# Recognition of an AIG2 Family Protein by a Helical Minibinder

The target was a bacterial AIG2 family protein, possibly a single domain of it.

Target sequence: MNKTDNEIYLRLFVYGTLKRGFWNHDRFCSRAVNIEPATTWGRLYHLPAGFPALEVPETCILAHGTADPIADARTQNSAELSGNAMAQPDGDWDLVHGELMTFANPAFDLPPIDRLEGFNPDGRSMYRRVLVTVSSENQIRPVWLYHYDLGHNGQRVASGQWNQA

Starting 85-residue minibinder: SEELKKKIEEQAKIVAELFKKFMEARKELKEAEAAEGAAGDGESEEGKEARERVEESKVELMIAGTTLRKSMGVLMQKIQELLQQ

Backbone model:
Amino acid sequence: MNKTDNEIYLRLFVYGTLKRGFWNHDRFCSRAVNIEPATTWGRLYHLPAGFPALEVPETCILAHGTADPIADARTQNSAELSGNAMAQPDGDWDLVHGELMTFANPAFDLPPIDRLEGFNPDGRSMYRRVLVTVSSENQIRPVWLYHYDLGHNGQRVASGQWNQA
Amino acid sequence: SEELKKKIEEQAKIVAELFKKFMEARKELKEAEAAEGAAGDGESEEGKEARERVEESKVELMIAGTTLRKSMGVLMQKIQELLQQ
Repeated sequence: MNKTDNEIYLRLFVYGTLKRGFWNHDRFCSRAVNIEPATTWGRLYHLPAGFPALEVPETCILAHGTADPIADARTQNSAELSGNAMAQPDGDWDLVHGELMTFANPAFDLPPIDRLEGFNPDGRSMYRRVLVTVSSENQIRPVWLYHYDLGHNGQRVASGQWNQA
Repeated sequence: SEELKKKIEEQAKIVAELFKKFMEARKELKEAEAAEGAAGDGESEEGKEARERVEESKVELMIAGTTLRKSMGVLMQKIQELLQQ
């Protein structure tokens, strides 16, 4: 019986204008049912156009986002994490600070955020939405985020905390 | 290089498409606001639909503006790369 499979929640790691107190939060994230501080490995940049970008290690990517938020929530829930999934990766990476947001209706809640962030799974896409390991409240979990691998032309935010308002 | 010039041309087309979508979103918001003002009784079904259209148009404009800015940034980065050669 698959009746209980209809409770599909999606987790999103946000590091920029979607965070609480930033200007895209209320319009795009007001339906989040939980928000908590979180970290992941990456390189955070402030781009010349004035917004943030996050690059994550390719070896840390567990899955790629699709046009189907329910399928992506199921991918998230089926992901298996190794015992050292939050170990510092090889290379020059920072601990990036953001917020883990949980959405109870991803079919409604996620598409406007995908569009705002420039993820277009059916065409030209500026960002990829990727599944990675995120640490929050002494737990590690698979969580979606927006990954931009051309950020190196921006200014690296080595603190891992984007504070531009 | 010739490859980078082709990438710049492709990105410029993307920017042009997004600029058109931004202008369409601006026009839609102005039309939605005019319809809201013309509805008279804000508590009528027409008034409630007009307010919903305005809010939806604001979301669409925010998305269109943000994606246009991001795309213009990518274009400028590629142009700067060409000028450094």

The site combined helices and loops. The binder's second helix lay across the target's hydrophobic Phe28, Leu116 and Phe51 and formed salt bridges with its Arg27, Arg115 and Glu117, while the first helix reached target Arg124. All structures and binding effects described here were computed, not measured. Each step mutated the best design so far, called the incumbent.

## 1. Met62Glu/Arg69Leu/Lys70Phe

For Met62Glu/Arg69Leu/Lys70Phe, binding was predicted to fall. Binder Met62 had rested on target Phe28, Arg69 had grazed target Ala49 and Phe51, and Lys70 had paired with target Glu117. The variant could not be placed reliably, but losing that pair and putting charge beside Phe28 were plausible costs.

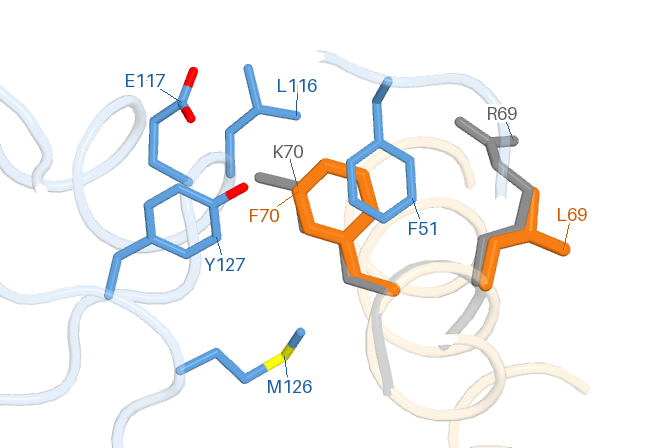
Lys70Phe and Arg69Leu on the earlier pose near target Phe51 and Glu117, with old side chains gray, new ones orange and target residues blue. The close-ups each come from a single predicted structure, whose polar contacts are dashed; the description keeps to bonds found in a majority of the models.

## 2. Glu60Gln/Ile63Thr/Gln77Met

Glu60Gln/Ile63Thr/Gln77Met yielded a binder expected to grip far less firmly than the incumbent. Binder Glu60 had paired with target Arg115, Ile63 had nestled among target Phe28, Arg115 and Leu116, and Gln77 had met target Asn153. No dependable pose emerged; polar threonine may have suited that largely hydrophobic patch poorly.

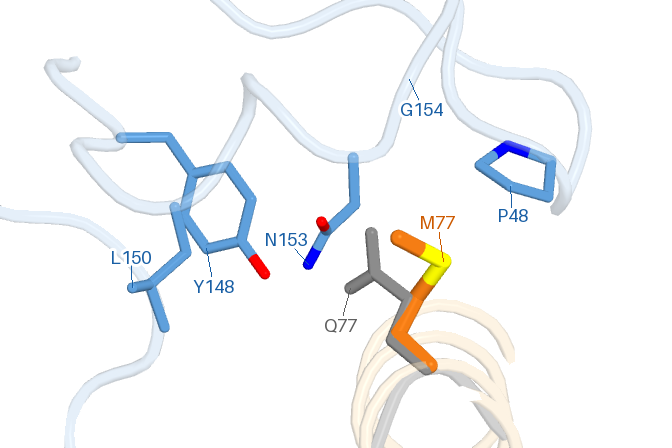
Gln77Met on the earlier pose, near target Pro48, Tyr148 and Asn153.

## 3. Glu60Ala/Ser71Ile/Gly73Ile

With Glu60Ala/Ser71Ile/Gly73Ile, binding was expected to decrease sharply. Alanine could not keep the salt bridge to target Arg115. Binder Ser71 and Gly73 had only brushed target Met126 and Ala49, respectively, and two branched side chains may have crowded these margins, although the variant's placement was uncertain.

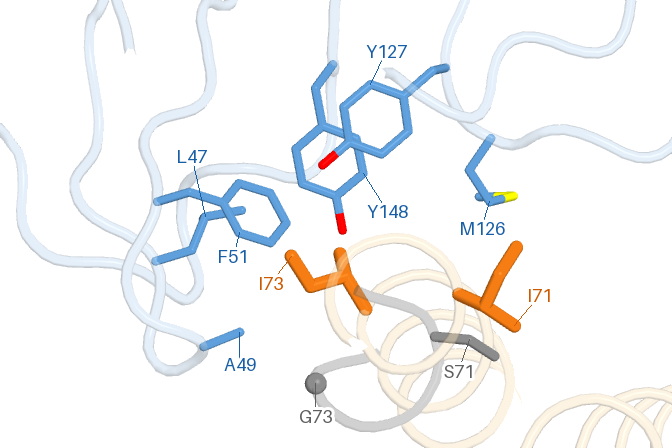
Gly73Ile and Ser71Ile near target Ala49, Phe51 and Met126.

## 4. Gly73Ala/Glu81Leu

As modelled, Gly73Ala/Glu81Leu probably impaired recognition. Alanine added a methyl group near target Ala49, and leucine could not reproduce the hydrogen bond from binder Glu81 to target Asn153. Either could have mattered, and no reliable complex was available to inspect.

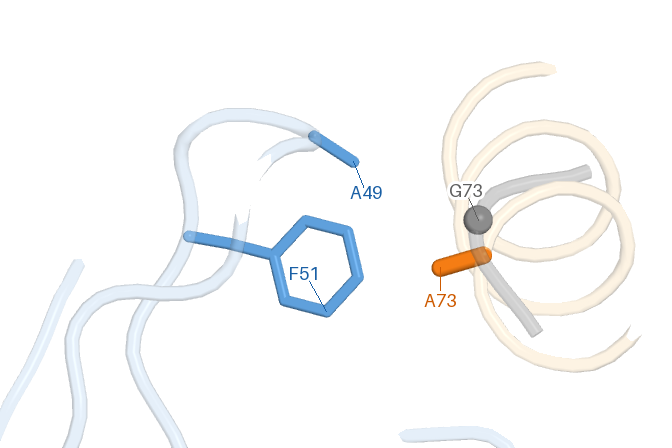
Gly73Ala beside target Ala49 and Phe51.

## 5. Glu17Pro/Glu60Tyr/Arg69Gln

Applied to the incumbent, Glu17Pro/Glu60Tyr/Arg69Gln was predicted to be roughly binding-neutral and was not kept. The binder adopted a different pose: position 60 lost its salt bridge to target Arg115, Gln69 skimmed target Leu116, and position 17 still lacked a steady partner. These contacts did not explain the tolerance.

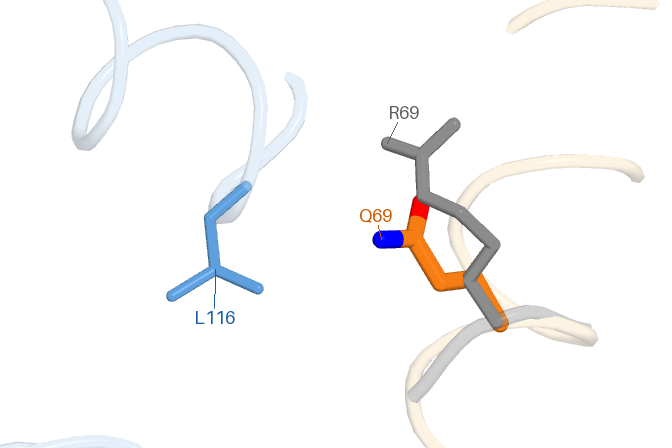
Arg69Gln near target Leu116, with the old binder laid onto the new pose.

## 6. Glu17Val/Glu55Tyr

For Glu17Val/Glu55Tyr, computed binding fell. Binder Glu17 had made no lasting contact, whereas Glu55 had formed a salt bridge with target Arg27. The pose was unresolved, but the lost charge pair or valine's modest helix propensity could have contributed.

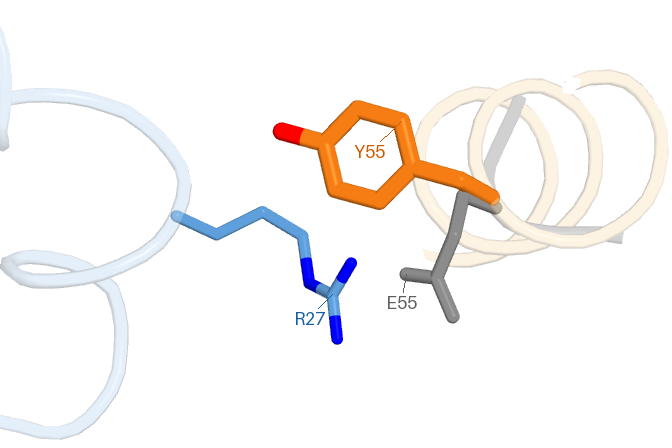
Glu55Tyr beside target Arg27.

## 7. Arg69Ser/Lys70Thr

Arg69Ser/Lys70Thr gave a binder predicted to hold the target less firmly. Binder Arg69 had been peripheral, but Lys70 had lain against target Phe51, Met126 and Tyr127 while engaging both the backbone and carboxylate of target Glu117. No trustworthy pose emerged; threonine probably lacked the necessary reach and charge.

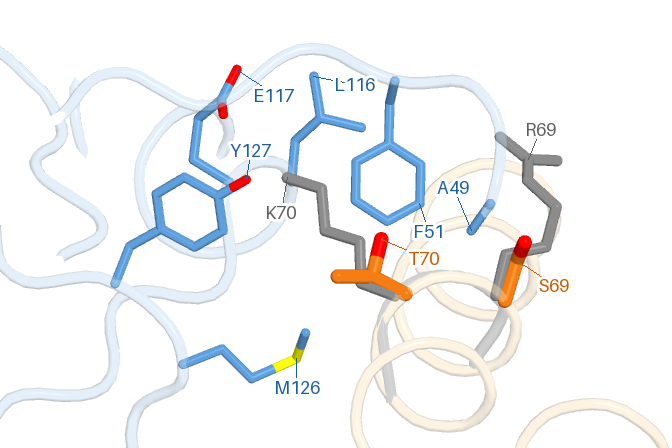
Lys70Thr and Arg69Ser on the earlier pose, near target Ala49, Phe51 and Glu117.

## 8. Glu17Ile/Glu60Gln/Ser71Thr

With Glu17Ile/Glu60Gln/Ser71Thr, binding was expected to stay about level, so the starting design remained the incumbent. In a different pose, binder Thr71 met target Ala49, while Ile17 and Gln60 had no steady partners. As in step 5, the salt bridge to target Arg115 appeared dispensable.

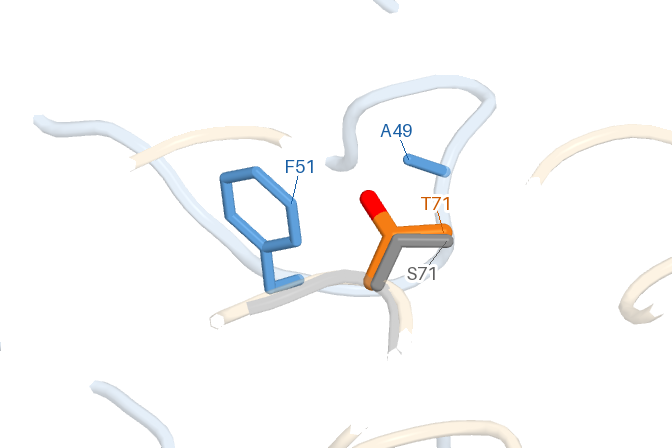
Ser71Thr near target Ala49 and Phe51, with the old binder laid onto the new pose.

## 9. Lys7Asn/Ile14Leu

As modelled, Lys7Asn/Ile14Leu probably enhanced recognition, and the variant became the incumbent. On the binder's first helix, position 7 stayed unengaged and Leu14 kept isoleucine's contact with target Arg124. The gains lay on the second helix: Ser71 met target Met126, Val74 met target Tyr148, and Gln77 hydrogen-bonded to the backbone of target Leu150. Leucine's different branching may have helped the helices settle.

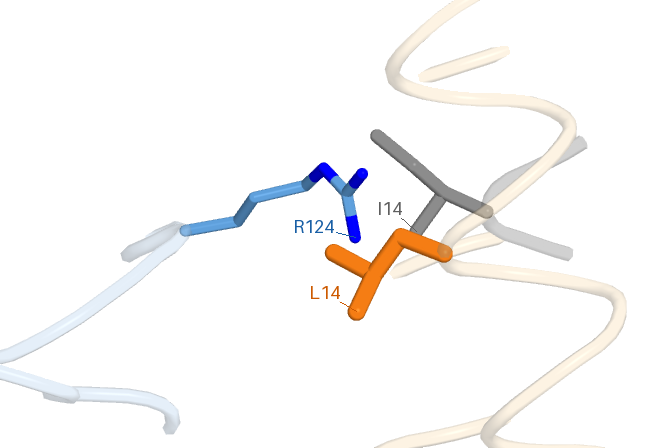
Ile14Leu beside target Arg124.

## 10. Ile63Ala/Lys70Arg

Applied to the incumbent, Ile63Ala/Lys70Arg strongly favored predicted binding, and both mutations were carried forward. Binder Ala63 retained contact with target Phe28, Arg115 and Leu116. Arg70 preserved the contact with target Phe51 and the salt bridge to Glu117, and added a hydrogen bond to target Thr17.

The pose shifted, bringing binder Leu14 against target Ser125 and binder Lys13 against the like-charged target Arg124. The salt bridge to target Arg27 disappeared, as did the packing gained by binder Ser71 and Val74. Alanine may have allowed closer seating while arginine offered broader hydrogen bonding, but their contributions were not separated.

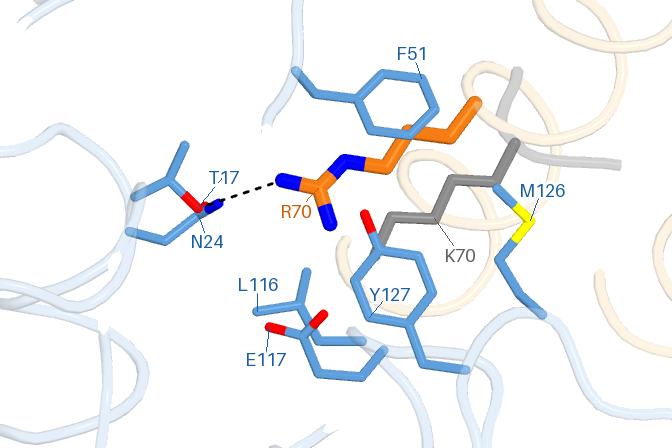
Lys70Arg among target Thr17, Phe51 and Glu117.

## 11. Leu14Lys/Ala63Asp

For Leu14Lys/Ala63Asp, binding was predicted to fall steeply. Binder Leu14 had lain along target Arg124, Ser125 and Met126, where lysine risked repulsion from the arginine. Asp63 risked burying a carboxylate against target Phe28 and Leu116. Both explanations remained inferences, since the variant found no well-defined placement.

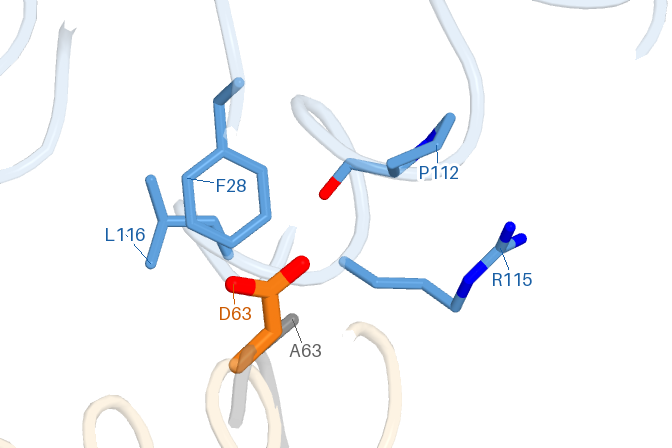
Ala63Asp on the earlier pose, near target Phe28, Arg115 and Leu116.

## 12. Glu10Gln/Lys21Leu/Gln77Arg

Glu10Gln/Lys21Leu/Gln77Arg yielded a binder with a weaker predicted grip. Binder position 10 lost its salt bridge to target Arg124, position 21 lost a glancing contact with target Asn120, and position 77 moved from target Pro48 to Trp23 in a different pose. The charge pair may have helped orient the first helix.

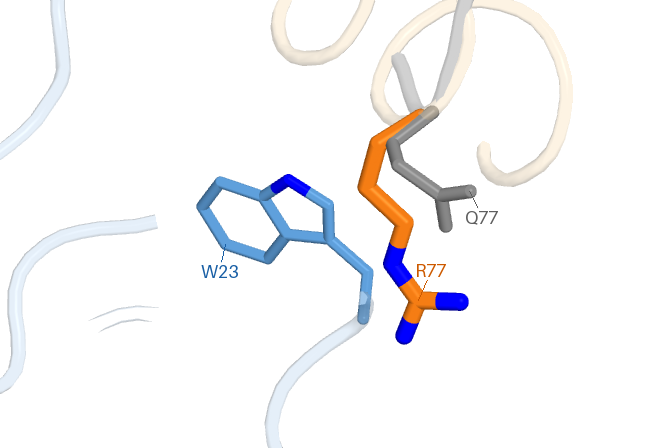
Gln77Arg near target Trp23, with the old binder laid onto the new pose.

## 13. Glu10Asn/Ala63Gly

With Glu10Asn/Ala63Gly, binding was expected to decrease greatly. The binder again lost the charge facing target Arg124, along with the methyl group facing target Phe28 and Leu116. Its pose was uncertain, but glycine could have both left a gap and loosened the helix.

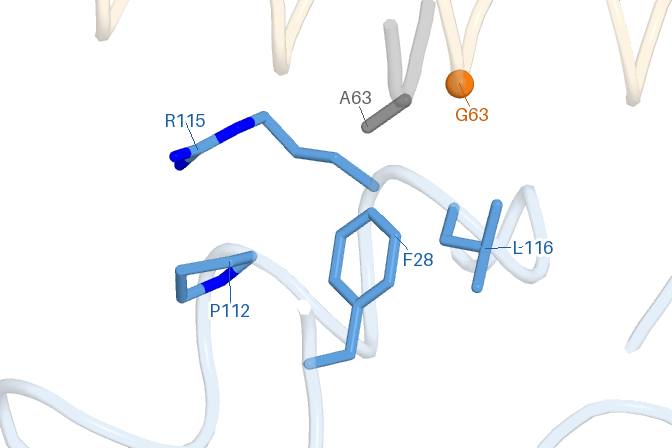
Ala63Gly near target Phe28, Pro112, Arg115 and Leu116.

## 14. Lys21Gln/Glu60Met/Ala64Ser

By the prediction, Lys21Gln/Glu60Met/Ala64Ser probably enhanced recognition, and all three mutations entered the incumbent. They converged on target Arg115: Gln21 leaned against it, Ser64 hydrogen-bonded to it where alanine had been unengaged, and Met60 stayed against it while exchanging the salt bridge for contact with target Pro111 and Pro112. Flexible, nonpolar methionine plausibly suited those rings. Elsewhere, binder Glu17 gained a hydrogen bond to the backbone of target Arg124, while binder Thr67 lost its bonds to the target backbone.

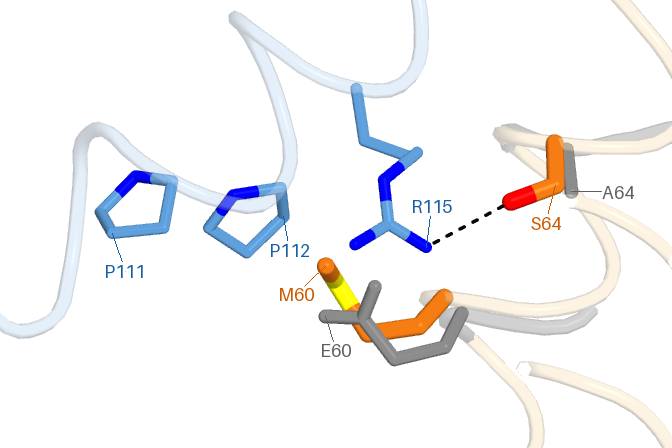
Glu60Met and Ala64Ser beside target Pro111, Pro112 and Arg115.

## 15. Glu10Tyr/Val59Asp/Gly73Leu

Applied to the incumbent, Glu10Tyr/Val59Asp/Gly73Leu strongly disfavored computed binding. Binder Val59 had covered target Phe28; in a different pose, Asp59 instead paired with target Arg124, formerly the partner of binder Glu10. Tyr10 made no steady contact, and Leu73 grazed target Leu116. The new salt bridge apparently could not replace the earlier arrangement.

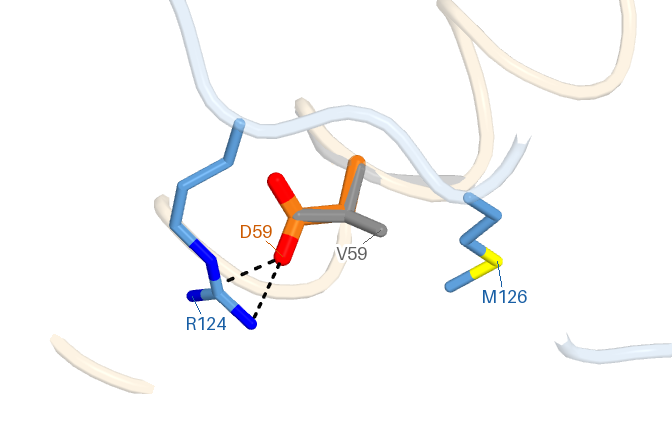
Val59Asp near target Arg124 and Met126, with the old binder laid onto the new pose.

## 16. Gly47Ala/Ala63Ile

For Gly47Ala/Ala63Ile, binding was expected to fall sharply. Binder Gly47 had no steady target contact, so suspicion fell on isoleucine, perhaps too bulky beside target Phe28 and Leu116 in the shifted interface. The variant could not be positioned with confidence, and an effect of Ala47 remained possible.

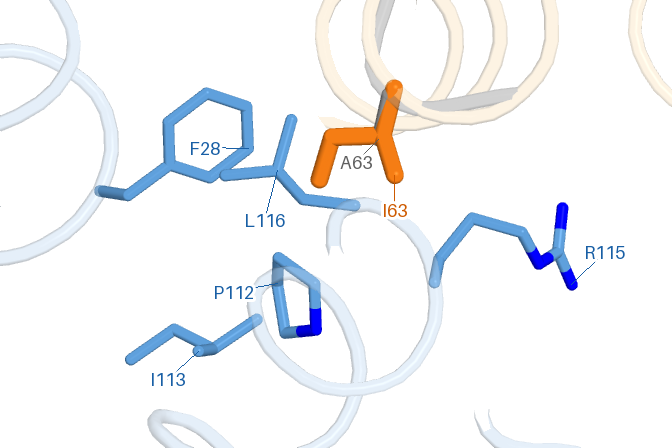
Ala63Ile on the earlier pose, near target Phe28, Arg115 and Leu116.

## What the target wants from a binder

The best design came from step 14 and was predicted to bind far better than the start. It carried Lys7Asn/Ile14Leu/Lys21Gln/Glu60Met/Ile63Ala/Ala64Ser/Lys70Arg.

Final sequence: SEELKKNIEEQAKLVAELFKQFMEARKELKEAEAAEGAAGDGESEEGKEARERVEESKVMLMASGTTLRRSMGVLMQKIQELLQQ

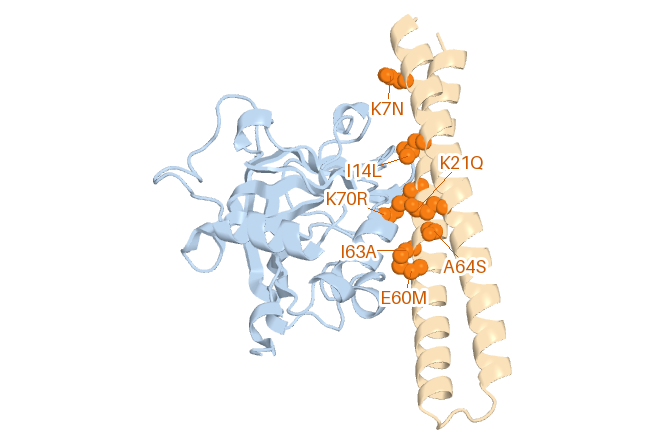
The final complex, with the target pale blue, the binder pale orange and side chains differing from the start as orange spheres.

Because mutations always came in groups, individual preferences were inferred. On the binder's second helix, the predictions favored nonpolar Val59 and small Ala63 against target Phe28, Met60 against the target's prolines, and a small hydroxyl at 64 for target Arg115. Position 70 suited a long cation near target Phe51 and Glu117, although only the Phe51 contact was evident in the final complex. On the first helix, they favored Gln21 beside target Arg115, with Leu14 and acidic residues at 10 and 17 around target Arg124.

The predictions disfavored variants that removed the charge at binder position 10 or 70, introduced charge at 14, 59, 62 or 63, enlarged Gly73, or replaced Ala63 with something either smaller or bulkier.